# Computed interface variants of a nanobody against a luciferase-like protein

The target was a luciferase-like, subgroup protein from Ktedonobacteria, possibly a single domain of it.

Target sequence: MVRMKYGFVLLGNDKQVVELAQEAEAAGWDAIFLPDDYGSAWLRLAAIAMKTERIRLGTMLTPLPQHHPWTVAAQAATLDHLSNGRVILAAGLGVLELDKFGLQENRKRAQMLDEGLDLLSLWWQGTSMRELTYQGRHYQLAEMAADVSWPTHKPLQQPRIPIWVVGGEKASQVRRSARWDGALMHGSPEEIRQRRAMIEAQRIDSVPLEYIVEGETPGNDPEQARAITQAYAEAGATWWIESMWEEKDRGYDIRERIRMGPPGGVQVR

Starting nanobody, with residues numbered sequentially along the chain: DVQLQASGGGSVQAGGSLRLSCVASQNISTFKLVGWYRQVPGSQRERVALILYGEKYYAGSVEGRFTISRDNAKNSIYLQMNNLKPEDSAVYYCRAMQYNDYWGQGTQVTVSS

Backbone model:
């Protein structure tokens, strides 16, 4: 039986998240994730990469339509080298309340997400800048006449940095989920089972897809924490991401929860 | 899919109070954003209050008078509106987002002088 992987969304100021990541690694978490607000997560993840050895590093979530995809591609590839191949890129549409910066005006953000993901994949092939071409509805890269032949930034991980994408019930969302490396899902265990079945019906190859669920477990009740995540694992989830988004009195803070370790106990490394 | 049902609107005299409720059809306890927006006919929808990454934010025009809250046991988002003014009259919409963006149908608030 494949063991579920456990991640943690880190919340804190810039220096605190580095310390929390080290503690998460020591406590046996498989990955940490940072919210990506305007791209600032990449610098904090670079600091984390230099202070950790094994834990995976990701965003939750990169709002890809809000950035130039080649900037994200370069940042992720750089981080992948700094971390010795520990990067996960989780991409979504972005949070609209920051639209004062003009980011909300593009109502076709789902199309921009799909084209942006195409561009990440192309960029990561290490193709010469001159020969890198793309023709989409939102992004166009023409072949250059100038002698600009240096390669794009190729990541360490092969065939690519894992790309997780936001999922949903719409046919286009199911197709997107089936095309990349992981699907971020929301729902009950039964809804997760159904969503996974829809996605698997559209996959062509046998390469395993990650199925990711965010939630919160009681850190001071390991048996209940394991029971919650086991229900999702039995429904077909492959990752549980512990997330303490809600402000409430739990009797412990985020650091204490991290130190208690992932649901299901300490893992042999 | 998440369905949001907004309620609690109505007519009230200036200086009065109303409490808006928004009930989700599914558990939204892990949603990164919950909020309330309002719209007057002919204008763009504007932010009133939100909880984003656990932090509360308010429009300047309502700060100190309105309080956003959530009750995850009831899958509910609330807006307590005190000391209401005529300029607060609008259709109020709740919003919730984790990966996808969900909106309620709206509830009318009318504040008379």
């Amino acid at each position: 039986m494949v063991r579920m992987k456990y991640g943690f969304v880190l919340l804190g100021n810039d220096k605190q998240v580095v310390e929390l990541a080290q503690e998460a690694e020591a406590a046996g978490w498989d990955a940490i994730f940072l919210p990506d607000d305007y791209g600032s997560a990449w610098l904090r993840l670079a600091a984390i990469a230099m202070k950790t050895e094994r834990i995976r590093l990701g965003t939750m979530l990169t709002p890809l339509p809000q950035h130039h995809p080649w900037t994200v591609a370069a940042q992720a590839a750089t981080l992948d080298h700094l971390s010795n191949g520990r990067v996960i890129l989780a991409a979504g549409l972005g949070v609209l309340e920051l639209d004062k910066f003009g980011l909300q005006e593009n109502r076709k953000r789902a199309q921009m997400l799909d084209e942006g993901l195409d561009l990440l994949s192309l960029w990561w092939q290490g193709t010469s800048m001159r020969e890198l071409t793309y023709q989409g509805r939102h992004y166009q890269l023409a072949e250059m006449a100038a002698d600009v032949s240096w390669p794009t930034h190729k990541p360490l991980q092969q065939p690519r940095i894992p790309i997780w994408v936001v999922g949903g019930e719409k046919a286009s969302q199911v197709r997107r989920s089936a095309r990349w490396d992981g699907a971020l899902m929301h729902g009950s265990p039964e809804e997760i089972r159904q969503r996974r079945a829809m996605i698997e019906a559209q996959r062509i190859d046998s390469v395993p897809l990650e199925y990711i669920v965010e939630g919160e477990t009681p850190g001071n009740d390991p048996e209940q924490a394991r029971a919650i995540t086991q229900a999702y694992a039995e429904a077909g989830a492959t990752w549980w991401i512990e997330s303490m988004w809600e402000e409430k009195d739990r009797g412990y803070d985020i650091r204490e929860r991290i130190r208690m370790g992932p649901p299901g106990g300490v893992q042999v490394r | 899919d998440v369905q949001l049902q907004a309620s609690g609107g109505g007519s009230v005299q200036a200086g009065g109070s109303l409490r808006l409720s928004c009930v989700a059809s599914q558990n939204i306890s892990t949603f990164k954003l919950v909020g309330w927006y309002r719209q007057v006919p002919g204008s763009q929808r504007e932010r009133v209050a939100l909880i984003l990454y656990g932090e509360k934010y308010y429009a300047g025009s309502v700060e100190g008078r309105f309080t956003i809250s959530r009750d995850n046991a009831k899958n509910s988002i609330y807006l307590q509106m005190n000391n209401l003014k005529p300029e607060d009259s609008a259709v109020y919409y709740c919003r919730a987002m984790q990966y996808n963006d969900y909106w309620g149908q709206g509830t009318q608030v009318t504040v008379s002088s």

Structures and changes in binding alike were computed, not measured.

## CDR1 at positions 30 and 32

The variant combined two CDR1 substitutions, T to R at position 30 and K to W at position 32. In the starting design, T30 packed against the target's G215. K32 reached the target's M60, hydrogen-bonding to its backbone and packing on its side, and also lay against the target's W245. Binding of this binder to the target, given both substitutions, was predicted to drop sharply, so the starting design remained the current lead. Neither new side chain could be placed with confidence. One likely factor is that tryptophan cannot carry lysine's positive charge, though the pair does not show which substitution did the harm.

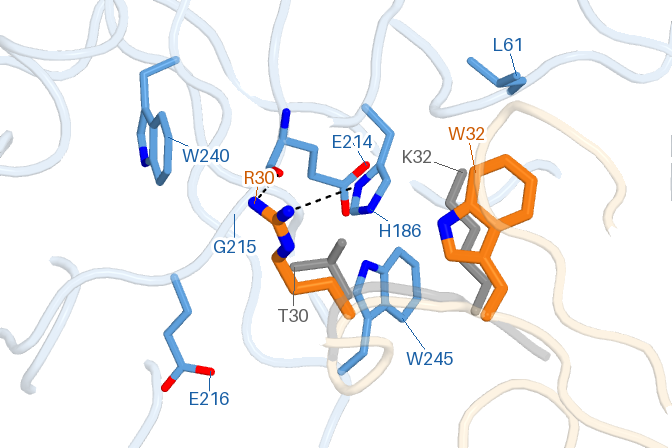
Close-up of T to R at position 30 and K to W at position 32, with old side chains gray, new ones orange and target residues blue, including G215, E214 and W245. Dashes in these pictures mark polar contacts in a single prediction; only those that persist from model to model count as bonds in the text.

## CDR3 at positions 97 and 99

Two CDR3 substitutions were then made to the binder: M to I at position 97 and Y to A at position 99. M97 had packed on the target's G94 and V95. Y99 had sat among the target's L61, V166, L184 and M185 and hydrogen-bonded to its E214. The computed outcome for binding was a large decline, and the lead was unchanged. The model gave no reliable position for either replacement. Alanine has neither the ring nor the hydroxyl of tyrosine, which probably mattered, but the two effects were not separated here.

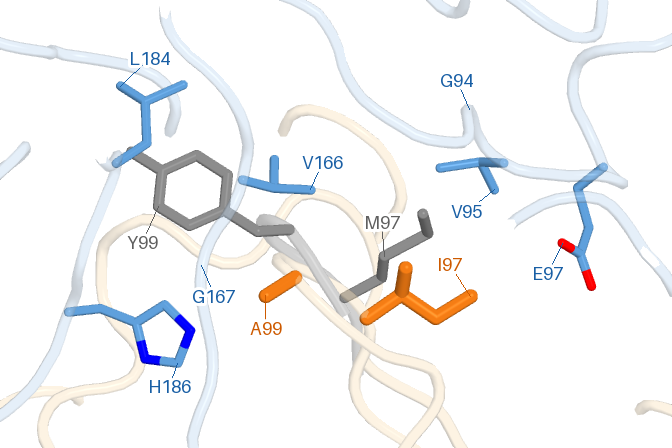
Close-up of Y to A at position 99 and M to I at position 97, with the target's V95, V166 and L184 among the residues drawn.

## CDR1 and CDR2 at positions 31, 52 and 53

The next variant carried F to I at position 31 in CDR1 and Y to R at position 53 in CDR2. F31 had packed on the target's H186, and Y53 on the target's P35 and W245. Under these substitutions, predicted binding to the target was about the same, and the lead was kept. R53 formed a salt bridge with the target's D37 and still packed on W245, but I31 held no steady contact. Elsewhere, K32 lost its hydrogen bond to the M60 backbone. The new charge pair may have been offset by such losses.

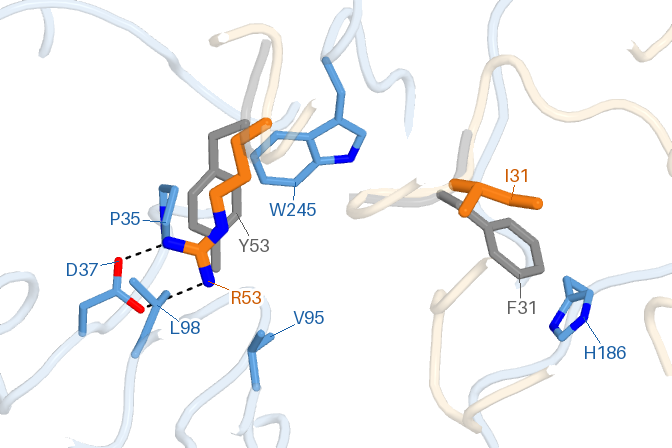
Close-up of Y to R at position 53 and F to I at position 31, with the target's P35, D37, H186 and W245 among the residues drawn.

A single CDR2 substitution followed, L to F at position 52. L52 had made only slight contact with the target's V95. In comparison to the current lead, the variant showed essentially no predicted change in affinity for the target, and it was not carried forward. F52 packed more firmly on V95, as a larger aromatic side chain plausibly would, while K32 again lost its hydrogen bond to the M60 backbone.

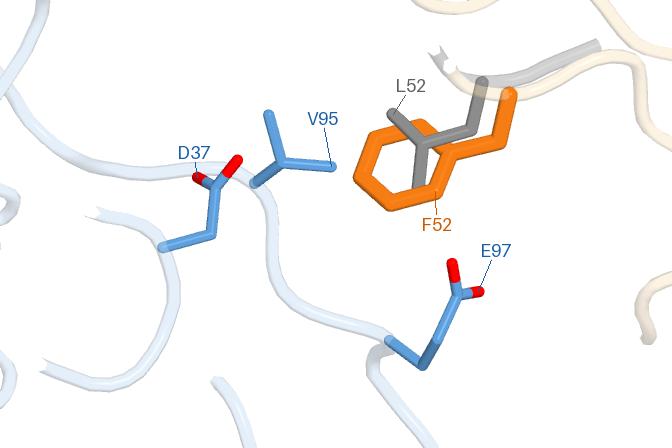
Close-up of L to F at position 52, with the target's D37, V95 and E97 drawn.

## CDR3 at position 99, and CDR2 again

Position 99 was revisited alone, with Y to N. The tyrosine still made the contacts described above, with L61, V166, L184, M185 and E214 of the target. With this substitution, the predicted affinity of the binder for the target fell sharply, and the lead stood. N99 could not be placed confidently. Because nothing else was changed, the loss belongs to this position. Asparagine is polar but small and has no aromatic ring, so it is probably a poor substitute in a largely hydrophobic setting.

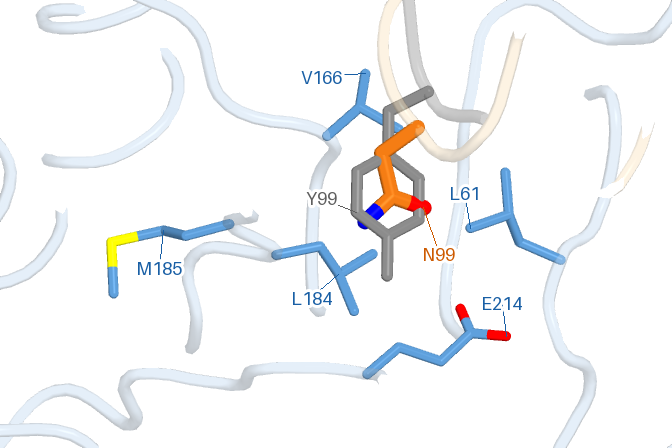
Close-up of Y to N at position 99, with the target's L61, V166, L184, M185 and E214 drawn.

The following variant paired L to P at position 52 with Y to I at position 53. In the lead, L52 only grazed the target's V95, while Y53 packed on P35 and W245. Binding of this binder to the target, given the pair, was predicted to drop, and the lead was retained. Neither new residue had a dependable modelled position. Isoleucine offers no aromatic ring to lie against W245, which may have contributed, but proline's share is unknown.

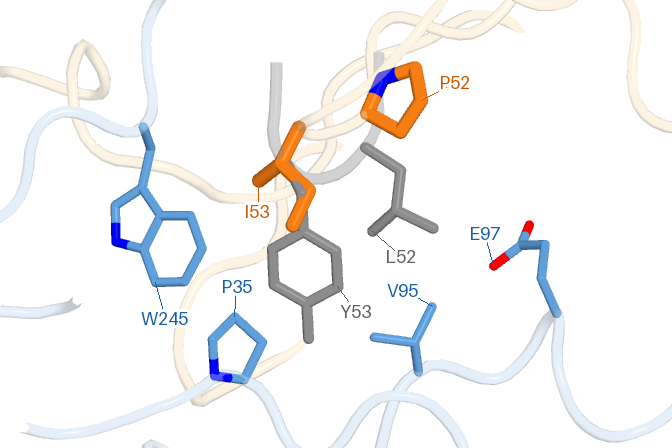
Close-up of Y to I at position 53 and L to P at position 52, with the target's P35, V95, E97 and W245 drawn.

## CDR1 and CDR2 at positions 27, 32, 33 and 53

Two substitutions were made together: K to R at position 32 and Y to R at position 53. K32 had contacted the target's M60 and W245, and Y53 its P35 and W245. The computed outcome for binding was an improvement, and this variant became the current lead. R53 kept both packing contacts and added a salt bridge with the target's D37. R32 packed on W245 but gave up M60. Opposite charges at R53 and D37 offer a likely reason, although the contribution of R32 was not isolated.

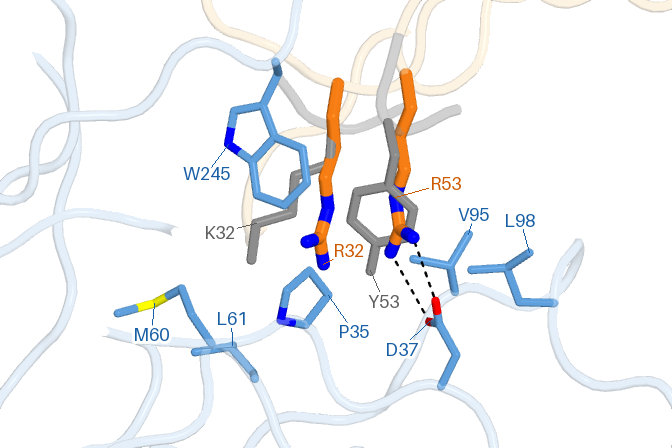
Close-up of Y to R at position 53 and K to R at position 32, with the target's P35, D37, M60 and W245 among the residues drawn.

On that lead, N to R was introduced at position 27 in CDR1, where the asparagine had no steady contact with the target. Under this substitution, binding to the target was predicted to be better, and the variant became the new lead. R27 packed on the target's H186 and hydrogen-bonded to it through its own backbone. Its side chain hydrogen-bonded to the E214 backbone and to Y232. The long, polar arginine probably reached partners that asparagine could not.

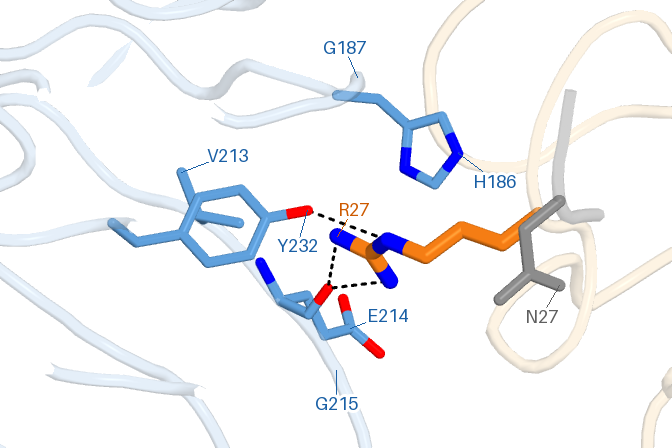
Close-up of N to R at position 27, with the target's H186, E214, G215 and Y232 among the residues drawn.

The next variant carried R to Y at position 32 and L to F at position 33. In the current lead, R32 formed a salt bridge with the target's E214 and packed on W245, while L33 made only marginal contact with V95. In comparison to that lead, the binder showed a predicted loss of affinity for the target and was set aside. Y32 packed on V95 and W245, and F33 found no steady partner. Tyrosine, normally uncharged, could not replace the salt bridge, a probable part of the loss.

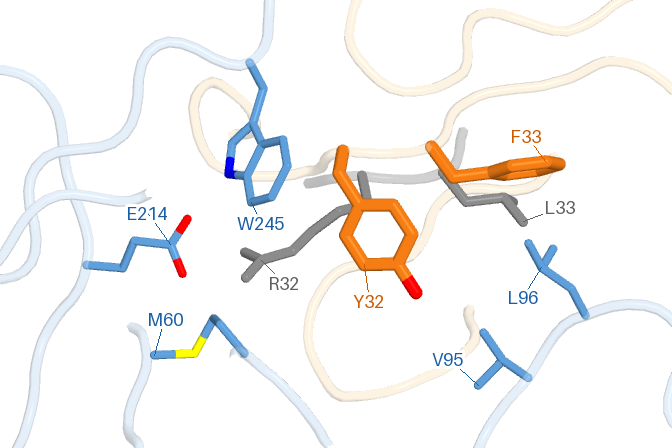
Close-up of R to Y at position 32 and L to F at position 33, with the target's M60, V95, E214 and W245 among the residues drawn.

## CDR1, CDR2 and CDR3 in combination

L to F at position 52 was tried again, now with M to F at position 97. L52 touched the target's L98 only lightly, and M97 packed on V95. With both substitutions, the predicted affinity of the binder for the target rose, and the variant became the current lead. F97 still packed on V95, while F52 had no steady contact. The contacts barely explain the gain. L to F at position 52 had been neutral alone on an earlier lead, which hints at position 97 without proving it.

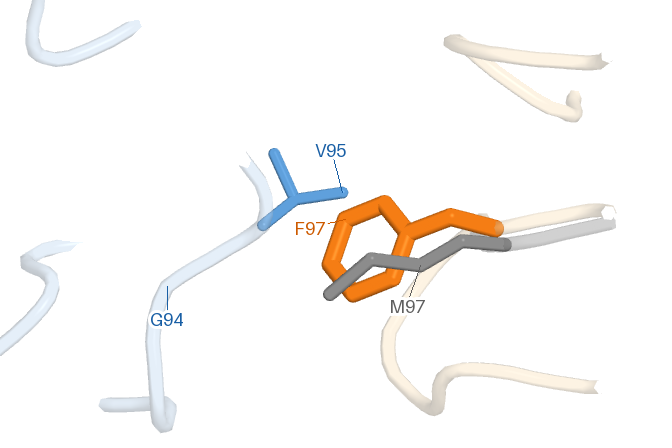
Close-up of M to F at position 97, with the target's G94 and V95 drawn.

F to I at position 31 also returned, this time with R to Q at position 53. F31 packed on the target's H186, and R53 held P35, W245 and the salt bridge with D37. Binding of this binder to the target, given these substitutions, was predicted to drop, leaving the lead in place. Q53 kept only W245, and I31 had just faint contact with H186 and W245. R32 regained M60, evidently without compensating. Neutral glutamine cannot form the salt bridge with D37, a likely contributor.

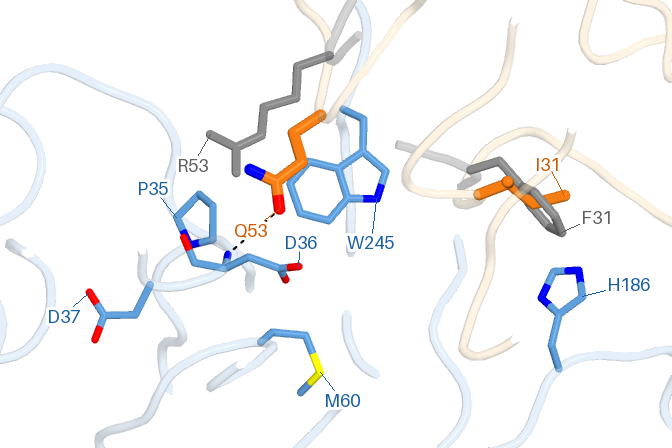
Close-up of R to Q at position 53 and F to I at position 31, with the target's P35, D37, H186 and W245 among the residues drawn.

The binder was next given R to K at position 32 and R to Y at position 53. The two arginines had paired with the target's E214 and D37 respectively, and both packed on W245. The computed outcome for binding was a large decline, and the lead was unchanged. K32 hydrogen-bonded to the M60 backbone and packed on W245, and Y53 packed on W245 alone. Both salt bridges were gone, and R27 lost some of its contacts. The lost charge pairing probably contributed, with the two positions again inseparable.

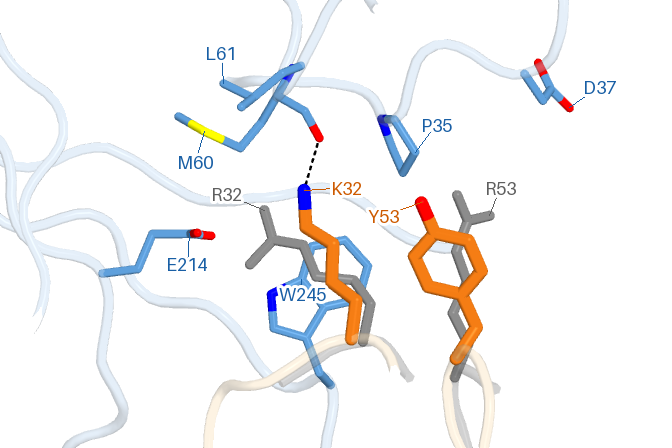
Close-up of R to Y at position 53 and R to K at position 32, with the target's D37, M60, E214 and W245 among the residues drawn.

## CDR1 at positions 27 and 30

This variant combined R to K at position 27 with T to V at position 30. R27 had engaged the target's H186, E214 and Y232, and T30 had packed on E214 and G215. Under these substitutions, predicted binding to the target was far worse, and the lead was kept. K27 made only weak contact with H186, and V30 kept G215 but not E214. Lysine shares arginine's charge, so charge alone probably does not account for what R27 provided. The effect of valine remains unresolved.

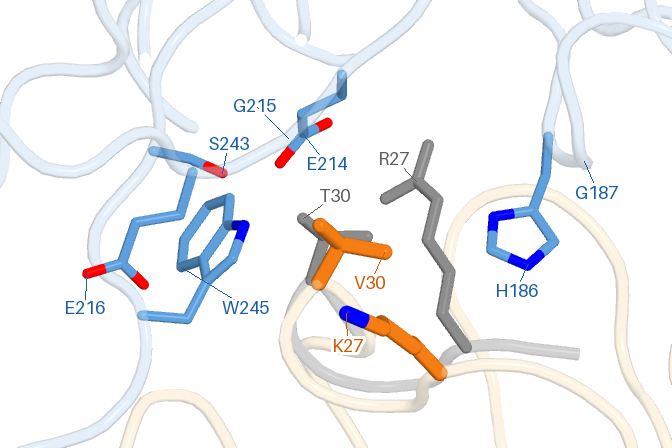
Close-up of T to V at position 30 and R to K at position 27, with the target's H186, E214 and G215 among the residues drawn.

## CDR3 at positions 95 and 100

A single substitution, R to N at position 95, addressed the salt bridge between R95 and the target's E97. In comparison to the current lead, the variant showed a predicted loss of affinity for the target and was not adopted. N95 had no steady contact, and R27 lost its packing on H186 and its side-chain hydrogen bonds. Asparagine is neutral and shorter, so losing the charge pair with E97 is a reasonable explanation.

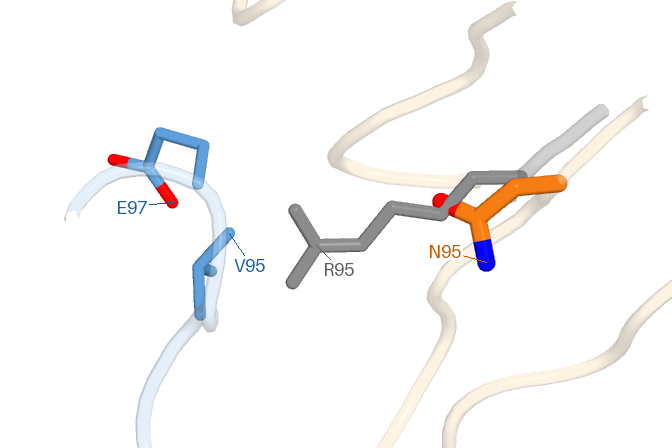
Close-up of R to N at position 95, with the target's V95 and E97 drawn.

N to P at position 100 was then combined with L to M at position 33. N100 had hydrogen-bonded to the target's G167 backbone and to Q173, whereas L33 had touched V95 only lightly. With these substitutions, the predicted affinity of the binder for the target fell sharply, and the lead stood. Neither replacement was confidently placed. Proline's side chain cannot hydrogen-bond as asparagine's can, a probable factor, though methionine was changed in at the same time.

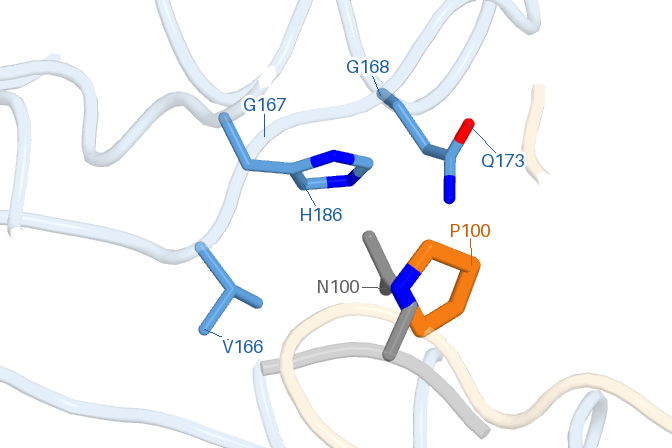
Close-up of N to P at position 100, with the target's G167, Q173 and H186 among the residues drawn.

## CDR1 and CDR2 at positions 26 and 53

The variant here joined Q to F at position 26 with R to G at position 53. Q26 had packed on the target's G187 and hydrogen-bonded to E191, and R53 had held P35, D37 and W245. Binding of this binder to the target, given the pair, was predicted to drop sharply, and the lead was retained. F26 packed on H186 instead, while G53 scarcely met W245. R32 also lost its salt bridge with E214. Glycine has no side chain to replace arginine's contacts, but phenylalanine's part cannot be separated.

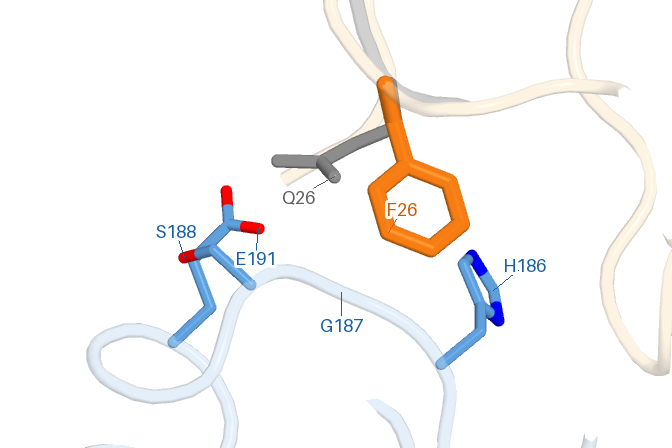
Close-up of Q to F at position 26, with the target's H186, G187, S188 and E191 drawn.

## Final design

The overall best design was the variant that introduced F52 and F97, which also carried R27, R32 and R53. Its binding was predicted to be far better than that of the starting design.

Final nanobody: DVQLQASGGGSVQAGGSLRLSCVASQRISTFRLVGWYRQVPGSQRERVALIFRGEKYYAGSVEGRFTISRDNAKNSIYLQMNNLKPEDSAVYYCRAFQYNDYWGQGTQVTVSS

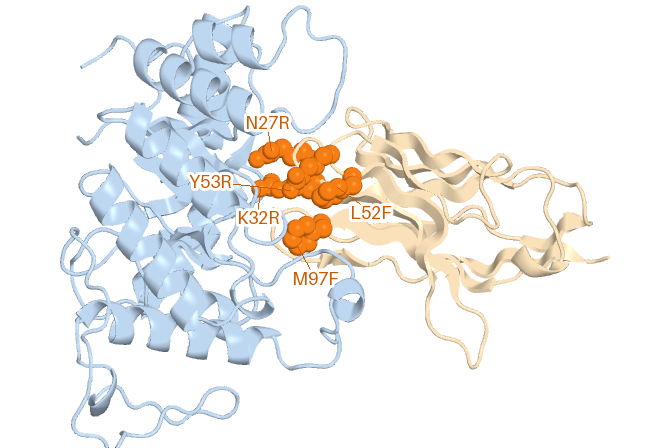
The whole final complex, with the target pale blue, the binder pale orange and the side chains that differ from the start shown as orange spheres.

## What this target wants from a binder

The predictions favor arginines set against the target's acidic residues. R95 facing E97 has the clearest support among these charge pairs, since its replacement alone was unfavorable. At position 53, arginine facing D37 and packing on P35 and W245 is favored over glutamine, tyrosine or glycine, though every test there included a second substitution. R32, near E214 and W245, fits the same pattern with the same caveat.

Position 27 favors a long side chain able to hydrogen-bond around H186, E214 and Y232. Arginine helped on its own, and lysine appears a weak substitute, although it was tested only alongside a change at T30.

In CDR3, Y99 is best kept: its aromatic ring suits the pocket of L61, V166 and L184, its hydrogen bond reaches E214, and asparagine alone was predicted to be very costly. Phenylalanine is a reasonable choice at position 97 beside V95, with its individual benefit unproven. Keeping N100 for G167 and Q173, and Q26 for G187 and E191, is prudent but less firmly established.

The predictions advise against removing the arginine charges or shrinking Y99. They also give little reason to rely on position 52, where phenylalanine alone made no difference.